# Tuning a nanobody against bacterial ApaG

The target, the bacterial protein ApaG: MNTSSLGDNIQIHIETAYLNEQSDPEAHRYVFSYHITITNHNSFPVQLISRRWVITDGNEQIQEVMGEGVVGEQPVIQPGESYSYTSGTVLPTEVGSMQGHYAMVSEALGEFIAPIPPFTLALPNALH

The starting nanobody, numbered sequentially along its chain: EVQLVESGGGLVQAGGSLRLSCVASGIIYSSFMMAWYRQPPGNERDWVATIIGAITLYADSVKGRFTVSRDNAKNTLYLQMNSLEPEDTATYYCWDLNRNIWGQGTLVTVSS

A model of the two together, with the target as the first chain:
Amino acid sequence: MNTSSLGDNIQIHIETAYLNEQSDPEAHRYVFSYHITITNHNSFPVQLISRRWVITDGNEQIQEVMGEGVVGEQPVIQPGESYSYTSGTVLPTEVGSMQGHYAMVSEALGEFIAPIPPFTLALPNALH
Amino acid sequence: EVQLVESGGGLVQAGGSLRLSCVASGIIYSSFMMAWYRQPPGNERDWVATIIGAITLYADSVKGRFTVSRDNAKNTLYLQMNSLEPEDTATYYCWDLNRNIWGQGTLVTVSS
């Protein structure tokens, strides 16, 4: 059994927003926030250890971001509970996407990956 | 409980420099999204600078004169302000975007 079945019990909900004040379209700077809620549907606690992001802009340029924790924390999420945080990214284009994963650990079963499904970053009026 | 405390404001003559500090208290942690805003006397609050991880962003009015940085070991956000002008007179606030927490502000007065 691979570690992806443990990740299937980690629910990830994402809400995004465009940060108009921090953006400057004339300088090709588009700032977005993302609010992520991670819910642990396993019967045991899990701890978020690290994240990896693949960020694709509207010109199909790709950036990777990796690091320990999220927003300076490595939260332990109890069975049935959720952890939420807000962070952000900067794109040179009005539209882009993010995807990636969290690396997680449980005392009971060891290390596993919780995939982050792709989500869109866009200005409200950038889609047809 | 996390609180943000700004310091370093004061009276300075035009052309001078100041360094503002914003210390997070209550717990020691690093923050990935923080910002400086300012409110000139009798005016609305304006965005000054934002730091997101390693990325720094500046309002056009301060670009090239102000530098935002942080020291994660000290839980401190800095704003280095150079070539100050009277228009920079304002109360400066730091903001932790992730936790939606504002400081109480530090007054900067730039005299001509």

All structures and binding changes here are computed predictions, not experimental observations.

## Trial 1

With serine 30 to isoleucine, phenylalanine 32 to leucine, isoleucine 52 to valine and leucine 57 to tryptophan, does the binder match, exceed or fall short of its parent, the best design so far? It is predicted to fall far short.

In the parent, CDR1's Phe32 packs against the target's Val71, which Ser30 grazes. CDR2's Ile52 and Leu57 rest on the target's Gly88 and Val31. The variant has no reliable pose, and no single edit can be blamed.

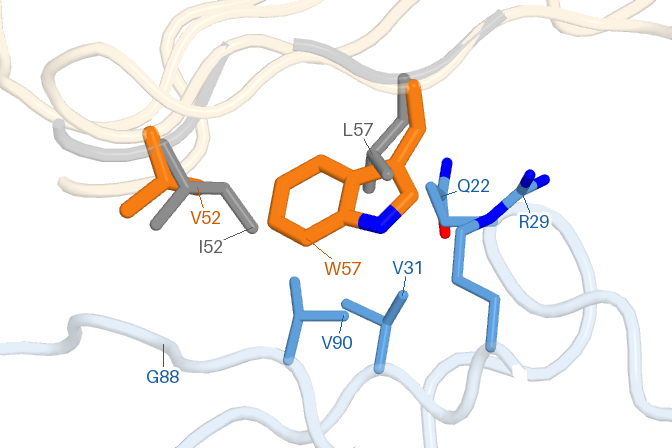
Leucine 57 to tryptophan and isoleucine 52 to valine, overlaid on the parent's pose near Val31 and Gly88, with old side chains gray, new ones orange and target residues blue. The close-ups each come from a single predicted structure, whose polar contacts are dashed; the discussion ignores those that don't recur across predictions.

## Trial 2

Do tyrosine 29 to leucine, leucine 57 to glutamine, tyrosine 58 to histidine and asparagine 98 to aspartate affect binding? They seem to: predicted binding weakens sharply.

Neither tyrosine has a steady contact in the parent, and CDR3's Asn98 only brushes the target's Thr86. Leu57 is the one firmly packed residue replaced, making it a suspect, but no dependable pose emerges to check this.

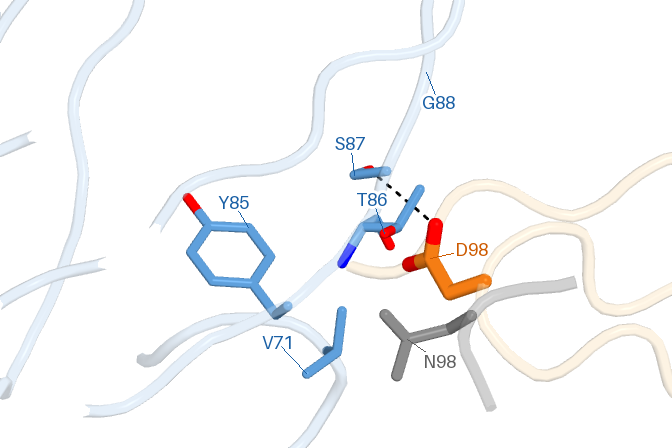
Asparagine 98 to aspartate, near the target's Tyr85, Thr86 and Ser87.

## Trial 3

After leucine 57 to valine, how well does the binder bind? Probably about as well as before, so the parent stays.

Where leucine meets the target's Val31, valine leans on the target's Arg29. A shorter branched hydrocarbon apparently serves equally well, perhaps because arginine's stem also offers nonpolar surface.

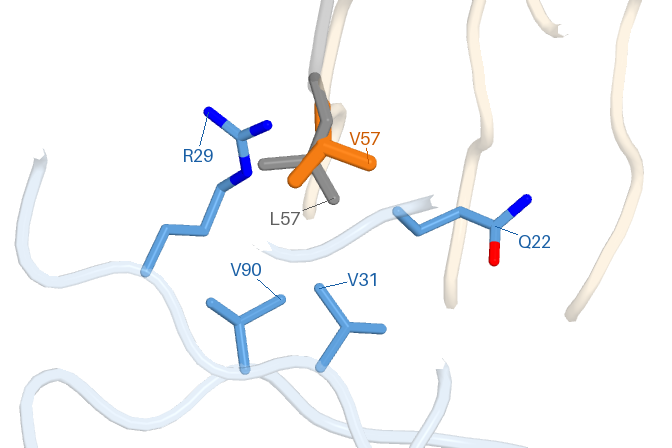
Leucine 57 to valine, near the target's Arg29 and Val31.

## Trial 4

Does leucine 57 to histidine retain, exceed or fall short of the parent's binding? The prediction falls far short.

Leucine's packing on the target's Val31 gives way to an uncertain pose. A flat, polar ring may be a poor substitute beside this nonpolar strand residue.

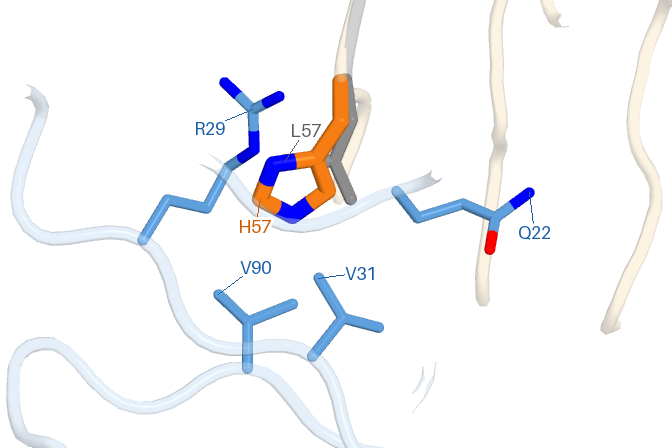
Leucine 57 to histidine, overlaid on the parent's pose near the target's Arg29 and Val31.

## Trial 5

Does asparagine 98 to aspartate affect binding on its own? It doesn't appear to in the prediction, and Asn98 stays.

Asparagine barely reaches the target's Thr86, whereas aspartate packs against it and hydrogen-bonds to both it and the target's His35. The cost of drawing a charge out of water may cancel the benefit.

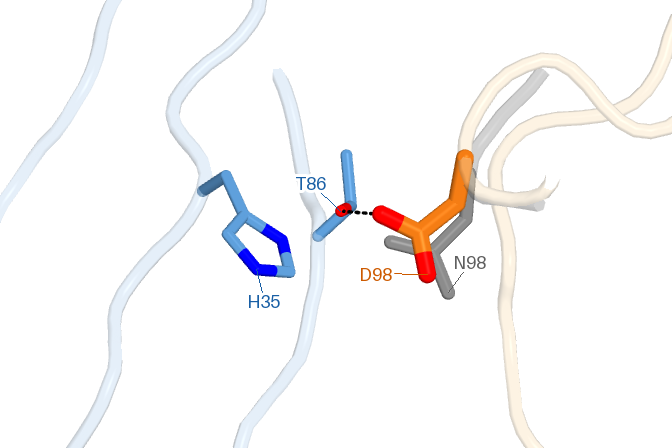
Asparagine 98 to aspartate near the target's His35 and Thr86, with the parent overlaid on the new pose.

## Trial 6

How well does the binder do with leucine 57 to glutamine alone? Probably less well than before.

Leucine's contact with the target's Val31 has no clear successor, since the variant cannot be placed confidently. A polar amide seems ill suited here, and may explain part of the loss in trial 2.

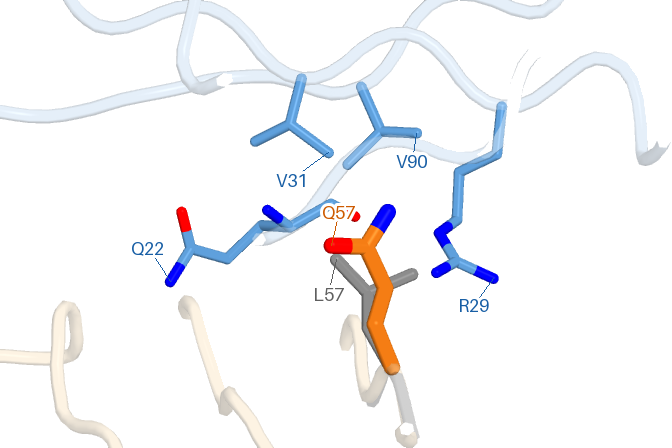
Leucine 57 to glutamine, overlaid on the parent's pose near the target's Arg29 and Val31.

## Trial 7

Does serine 30 to glycine keep, raise or lower binding? It is predicted to keep it, and the parent stands.

Serine grazes the target's Val71. Glycine skims that residue along with the target's Glu73, Tyr83, Tyr85 and Thr86. All these touches are faint, suggesting that the serine side chain contributes little.

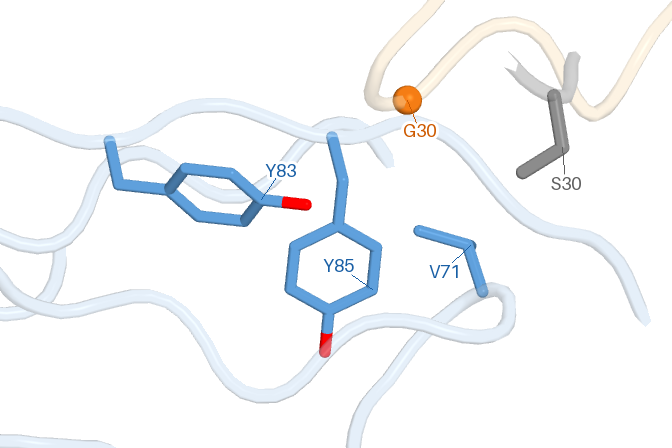
Serine 30 to glycine near the target's Val71, Tyr83 and Tyr85, with the parent overlaid on the new pose.

## Trial 8

Does leucine 57 to glycine make a difference? It seems to: computed binding drops steeply.

The side chain that covers the target's Val31 is gone, and no trustworthy pose remains. Since valine is tolerated, the position probably needs some nonpolar bulk, though glycine may also loosen the backbone.

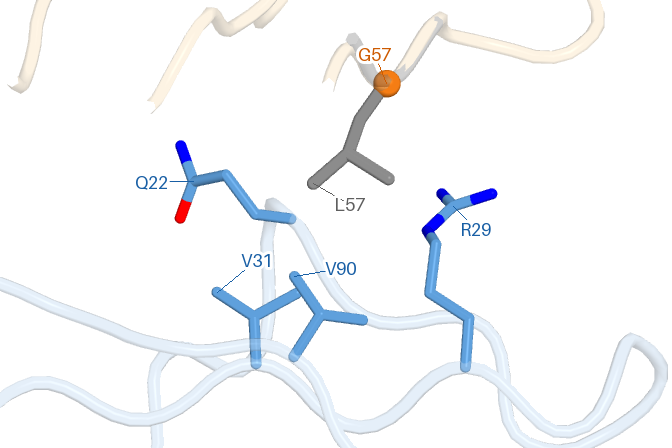
Leucine 57 to glycine, overlaid on the parent's pose near the target's Arg29 and Val31.

## Trial 9

After leucine 97 to arginine, how well does the binder bind? Probably far less well.

This CDR3 leucine only brushes the target's Leu19, yet the arginine variant has no settled pose. Even a light contact may lie where a long, charged side chain cannot fit.

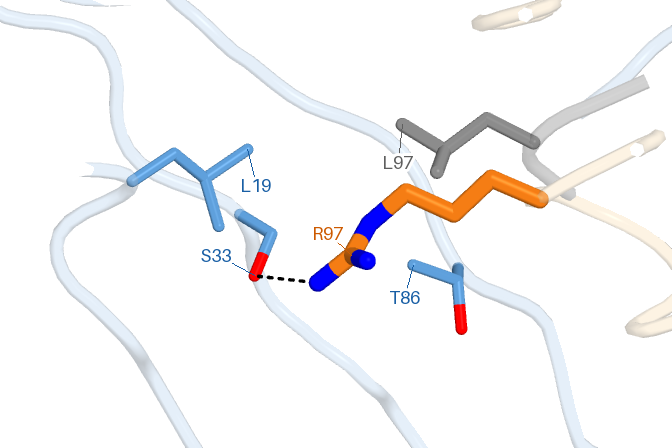
Leucine 97 to arginine, near the target's Leu19, Ser33 and Thr86.

## Trial 10

Does phenylalanine 32 to tryptophan match, beat or trail the parent? It is predicted to match it, and is not kept.

Both rings pack against Val71 in a target loop. There seems to be room for the larger ring, but little extra for it to grip.

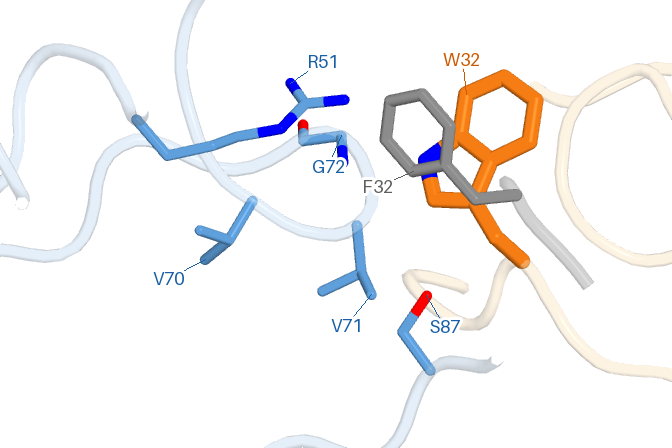
Phenylalanine 32 to tryptophan, near the target's Arg51, Val71 and Gly72.

## Trial 11

Do methionine 33 to arginine, isoleucine 55 to valine, leucine 57 to histidine and arginine 99 to glutamate alter binding? They seem to: modelled binding is much weaker.

In the parent, Met33 grazes the target's Leu19 and Thr86, Ile55 and Leu57 pack on its Val90 and Val31, and Arg99 has no steady partner. The variant's pose is unresolved. His57 alone causes a large predicted loss, so we learn little about the others.

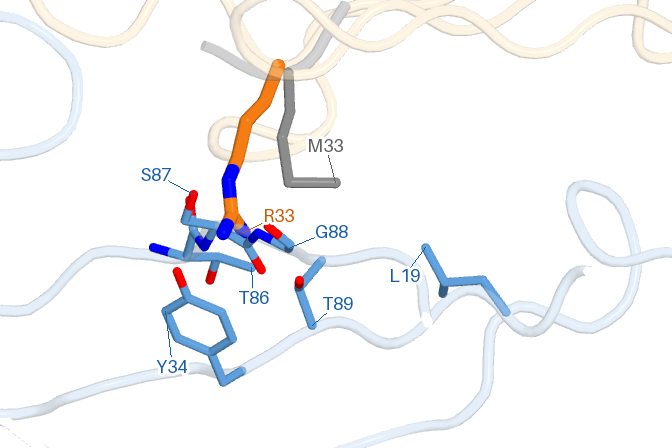
Methionine 33 to arginine, overlaid on the parent's pose near the target's Leu19, Thr86 and Gly88.

## Trial 12

After phenylalanine 32 to tyrosine, methionine 33 to arginine, leucine 57 to aspartate and leucine 97 to proline, how does the binder fare? It probably binds far less well.

Side chains touching the target's Val71, Leu19, Thr86 and Val31 change together, leaving no credible pose. Charges on nonpolar surface or a proline constraining CDR3 could be responsible, but the effects cannot be separated.

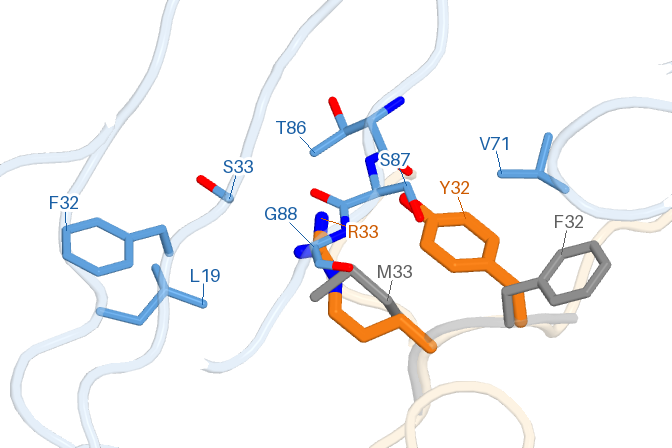
Phenylalanine 32 to tyrosine and methionine 33 to arginine, overlaid on the parent's pose near the target's Leu19, Val71 and Thr86.

## Trial 13

Does methionine 33 to phenylalanine retain, exceed or fall short of the parent's binding? It is predicted to exceed it, and becomes the new parent.

Methionine merely skims the target's Leu19 and Thr86, while phenylalanine packs on the target's Leu19, Ser87 and Gly88. Glycine leaves the strand surface open, which plausibly suits a broad ring. The binder's Arg99 also gains a hydrogen bond to the backbone of the target's Val71.

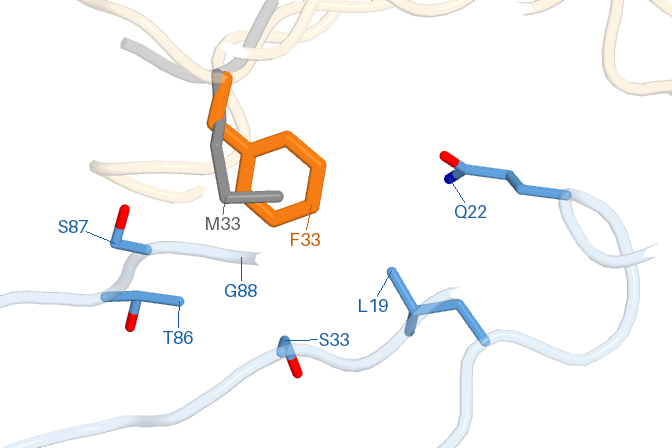
Methionine 33 to phenylalanine, near the target's Leu19, Ser87 and Gly88.

## Trial 14

Does leucine 57 to asparagine affect binding? It seems to: predicted binding weakens.

In this parent, Leu57 packs on the target's Arg29. Asparagine instead hydrogen-bonds to that arginine and the target's Gln22 backbone, and the binder's Lys63 gains a salt bridge to the target's Asp24. Such polar links compete with water and apparently fail to repay the lost packing.

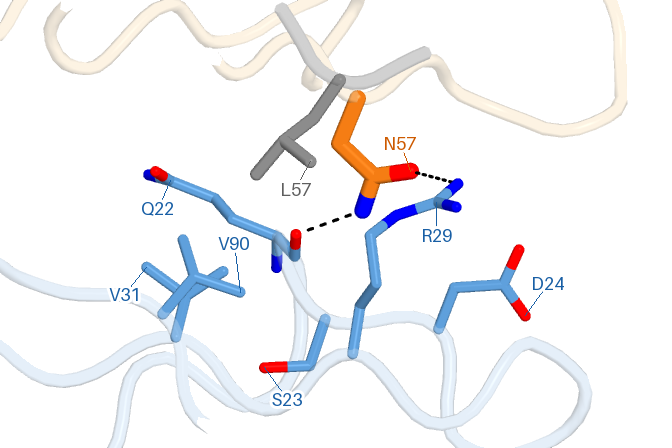
Leucine 57 to asparagine, near the target's Gln22, Asp24 and Arg29.

## Trial 15

After threonine 50 to asparagine, how well does the binder bind? Probably much less well.

This CDR2 threonine both packs against and hydrogen-bonds to Gln22 in a target helix. Asparagine keeps only the packing. The binder's Tyr37 gains a hydrogen bond to the same glutamine, but that seems no substitute for threonine's well-placed hydroxyl.

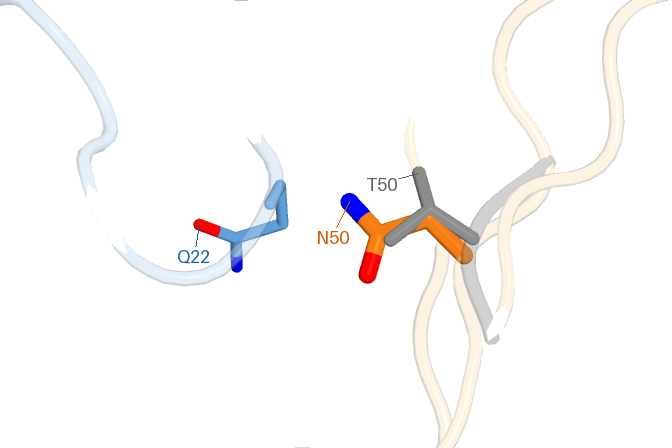
Threonine 50 to asparagine, beside the target's Gln22.

## Trial 16

Does isoleucine 52 to methionine equal, surpass or trail the parent? It is predicted to trail it.

Isoleucine now only grazes the target's Val31, Gly88 and Val90. Methionine packs on the target's Val31, Gly88 and Thr89, and the binder's Leu57 regains its contact with that Val31. The contacts don't explain the loss, though immobilizing a flexible methionine may carry a cost.

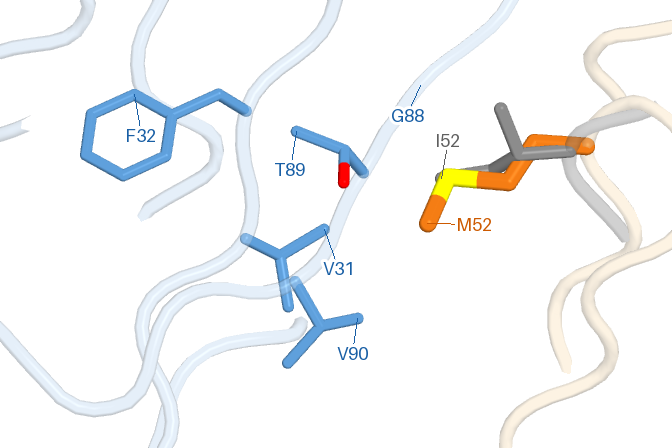
Isoleucine 52 to methionine near the target's Val31, Gly88 and Thr89, with the parent overlaid on the new pose.

## Trial 17

Do serine 30 to glycine, phenylalanine 32 to methionine, leucine 97 to isoleucine and arginine 99 to methionine change binding? They don't appear to in the prediction, and none is kept.

Position 30 stays in faint contact, while Met32 packs on the target's Val71, which Phe32 no longer holds. Ile97 loses leucine's light touches, and Met99 loses arginine's backbone hydrogen bond. Elsewhere, the binder's Phe33, Tyr37 and Ile52 gain packing as Asn98 loses it, so the changes may cancel.

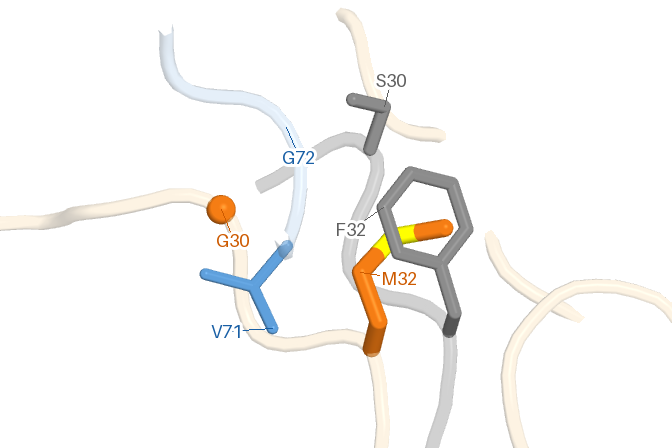
Phenylalanine 32 to methionine and serine 30 to glycine, near the target's Val71 and Gly72.

## Trial 18

After arginine 99 to lysine, how well does the binder bind? Probably far better, and this variant becomes the parent.

Arginine's hydrogen bond to the target's Val71 backbone disappears, and lysine barely reaches the target's Glu73, which hardly explains the gain. Elsewhere, the binder's Phe33 trades the target's Ser87 for its Gln22 and Val31, and the binder's Tyr37 hydrogen-bonds to that Gln22. Lysine may let the interface seat better. Simply removing arginine may not suffice, since the Met99 combination brings no gain.

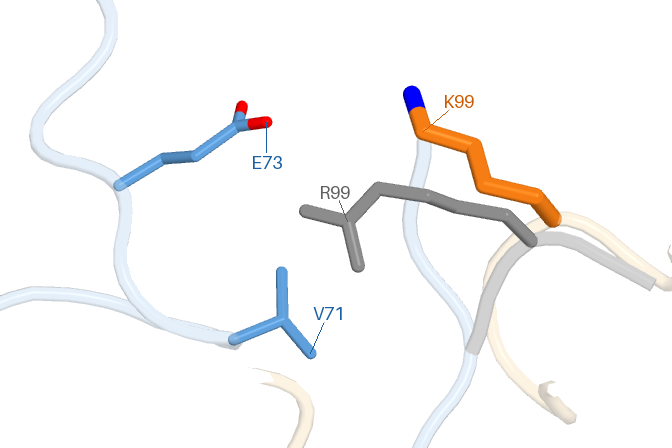
Arginine 99 to lysine, near the target's Val71 and Glu73.

## Trial 19

With isoleucine 28 to lysine, tyrosine 29 to serine, phenylalanine 32 to tyrosine and isoleucine 55 to threonine, does the binder retain, exceed or fall short of the parent's binding? It is predicted to exceed it, and all four edits are kept.

None of the old side chains has a steady contact in the parent, nor does the new Lys28. Ser29 hydrogen-bonds to the target's Gly72 backbone, Tyr32 skims the target's Arg51, Val65, Ser87 and Gly88, and Thr55 grazes its Val90. The binder's Trp47 trades the target's Glu21 for Arg29, and its Ile52 settles on the target's Thr89. More polar side chains may suit these fringe positions, but no one edit can take the credit.

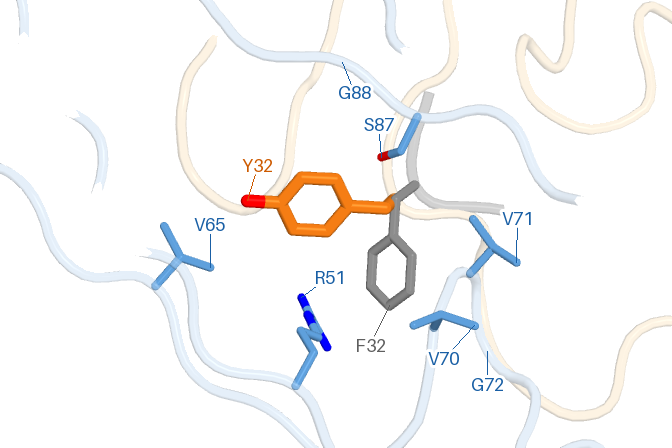
Phenylalanine 32 to tyrosine, near the target's Arg51, Val65, Ser87 and Gly88.

## What ApaG wants from a binder

The best design overall comes from trial 19: EVQLVESGGGLVQAGGSLRLSCVASGIKSSSYFMAWYRQPPGNERDWVATIIGATTLYADSVKGRFTVSRDNAKNTLYLQMNSLEPEDTATYYCWDLNKNIWGQGTLVTVSS

It carries Lys28, Ser29, Tyr32, Phe33, Thr55 and Lys99, has a confidently modelled interface, and is predicted to bind far better than the starting nanobody.

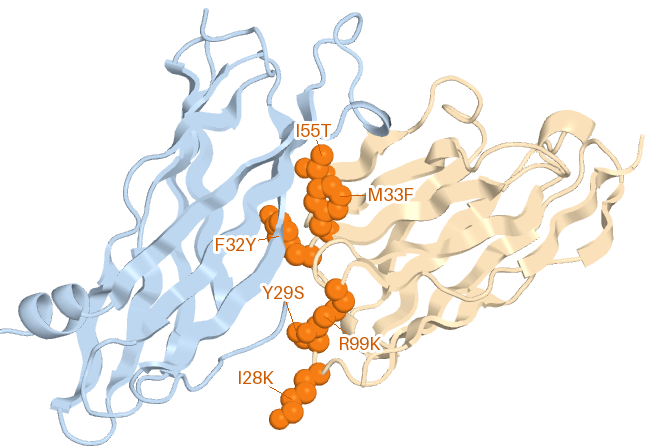
The final complex, with the target pale blue, the binder pale orange and side chains that differ from the start as orange spheres.

The predictions favor an aromatic ring at binder position 33, spanning the target's Leu19, Gln22, Val31 and Gly88. Around the target's Gln22, they favor the hydroxyl of the binder's Thr50, accompanied by a hydrogen bond from Tyr37 and packing from Trp47, two framework residues never varied here.

Branched nonpolar side chains suit the binder's other packing sites: leucine or valine at 57 against the target's Arg29, Ile52 against its Thr89, and Leu97 against its Ser33, Thr86 and Ser87. The binder's Asn98 and Ser29 supply hydrogen bonds to the target's backbone at Thr86 and Gly72. Lysine is favored at binder position 99, probably indirectly, while 30 and 32 tolerate some variation.

The predictions argue against polar residues or glycine at binder position 57, arginine at 97, asparagine at 50 and methionine at 52, even where these add contacts. The binder's Asp60 and Lys63 remain near like charges, the target's Asp24 and Arg29, and whether relieving those would help is untested.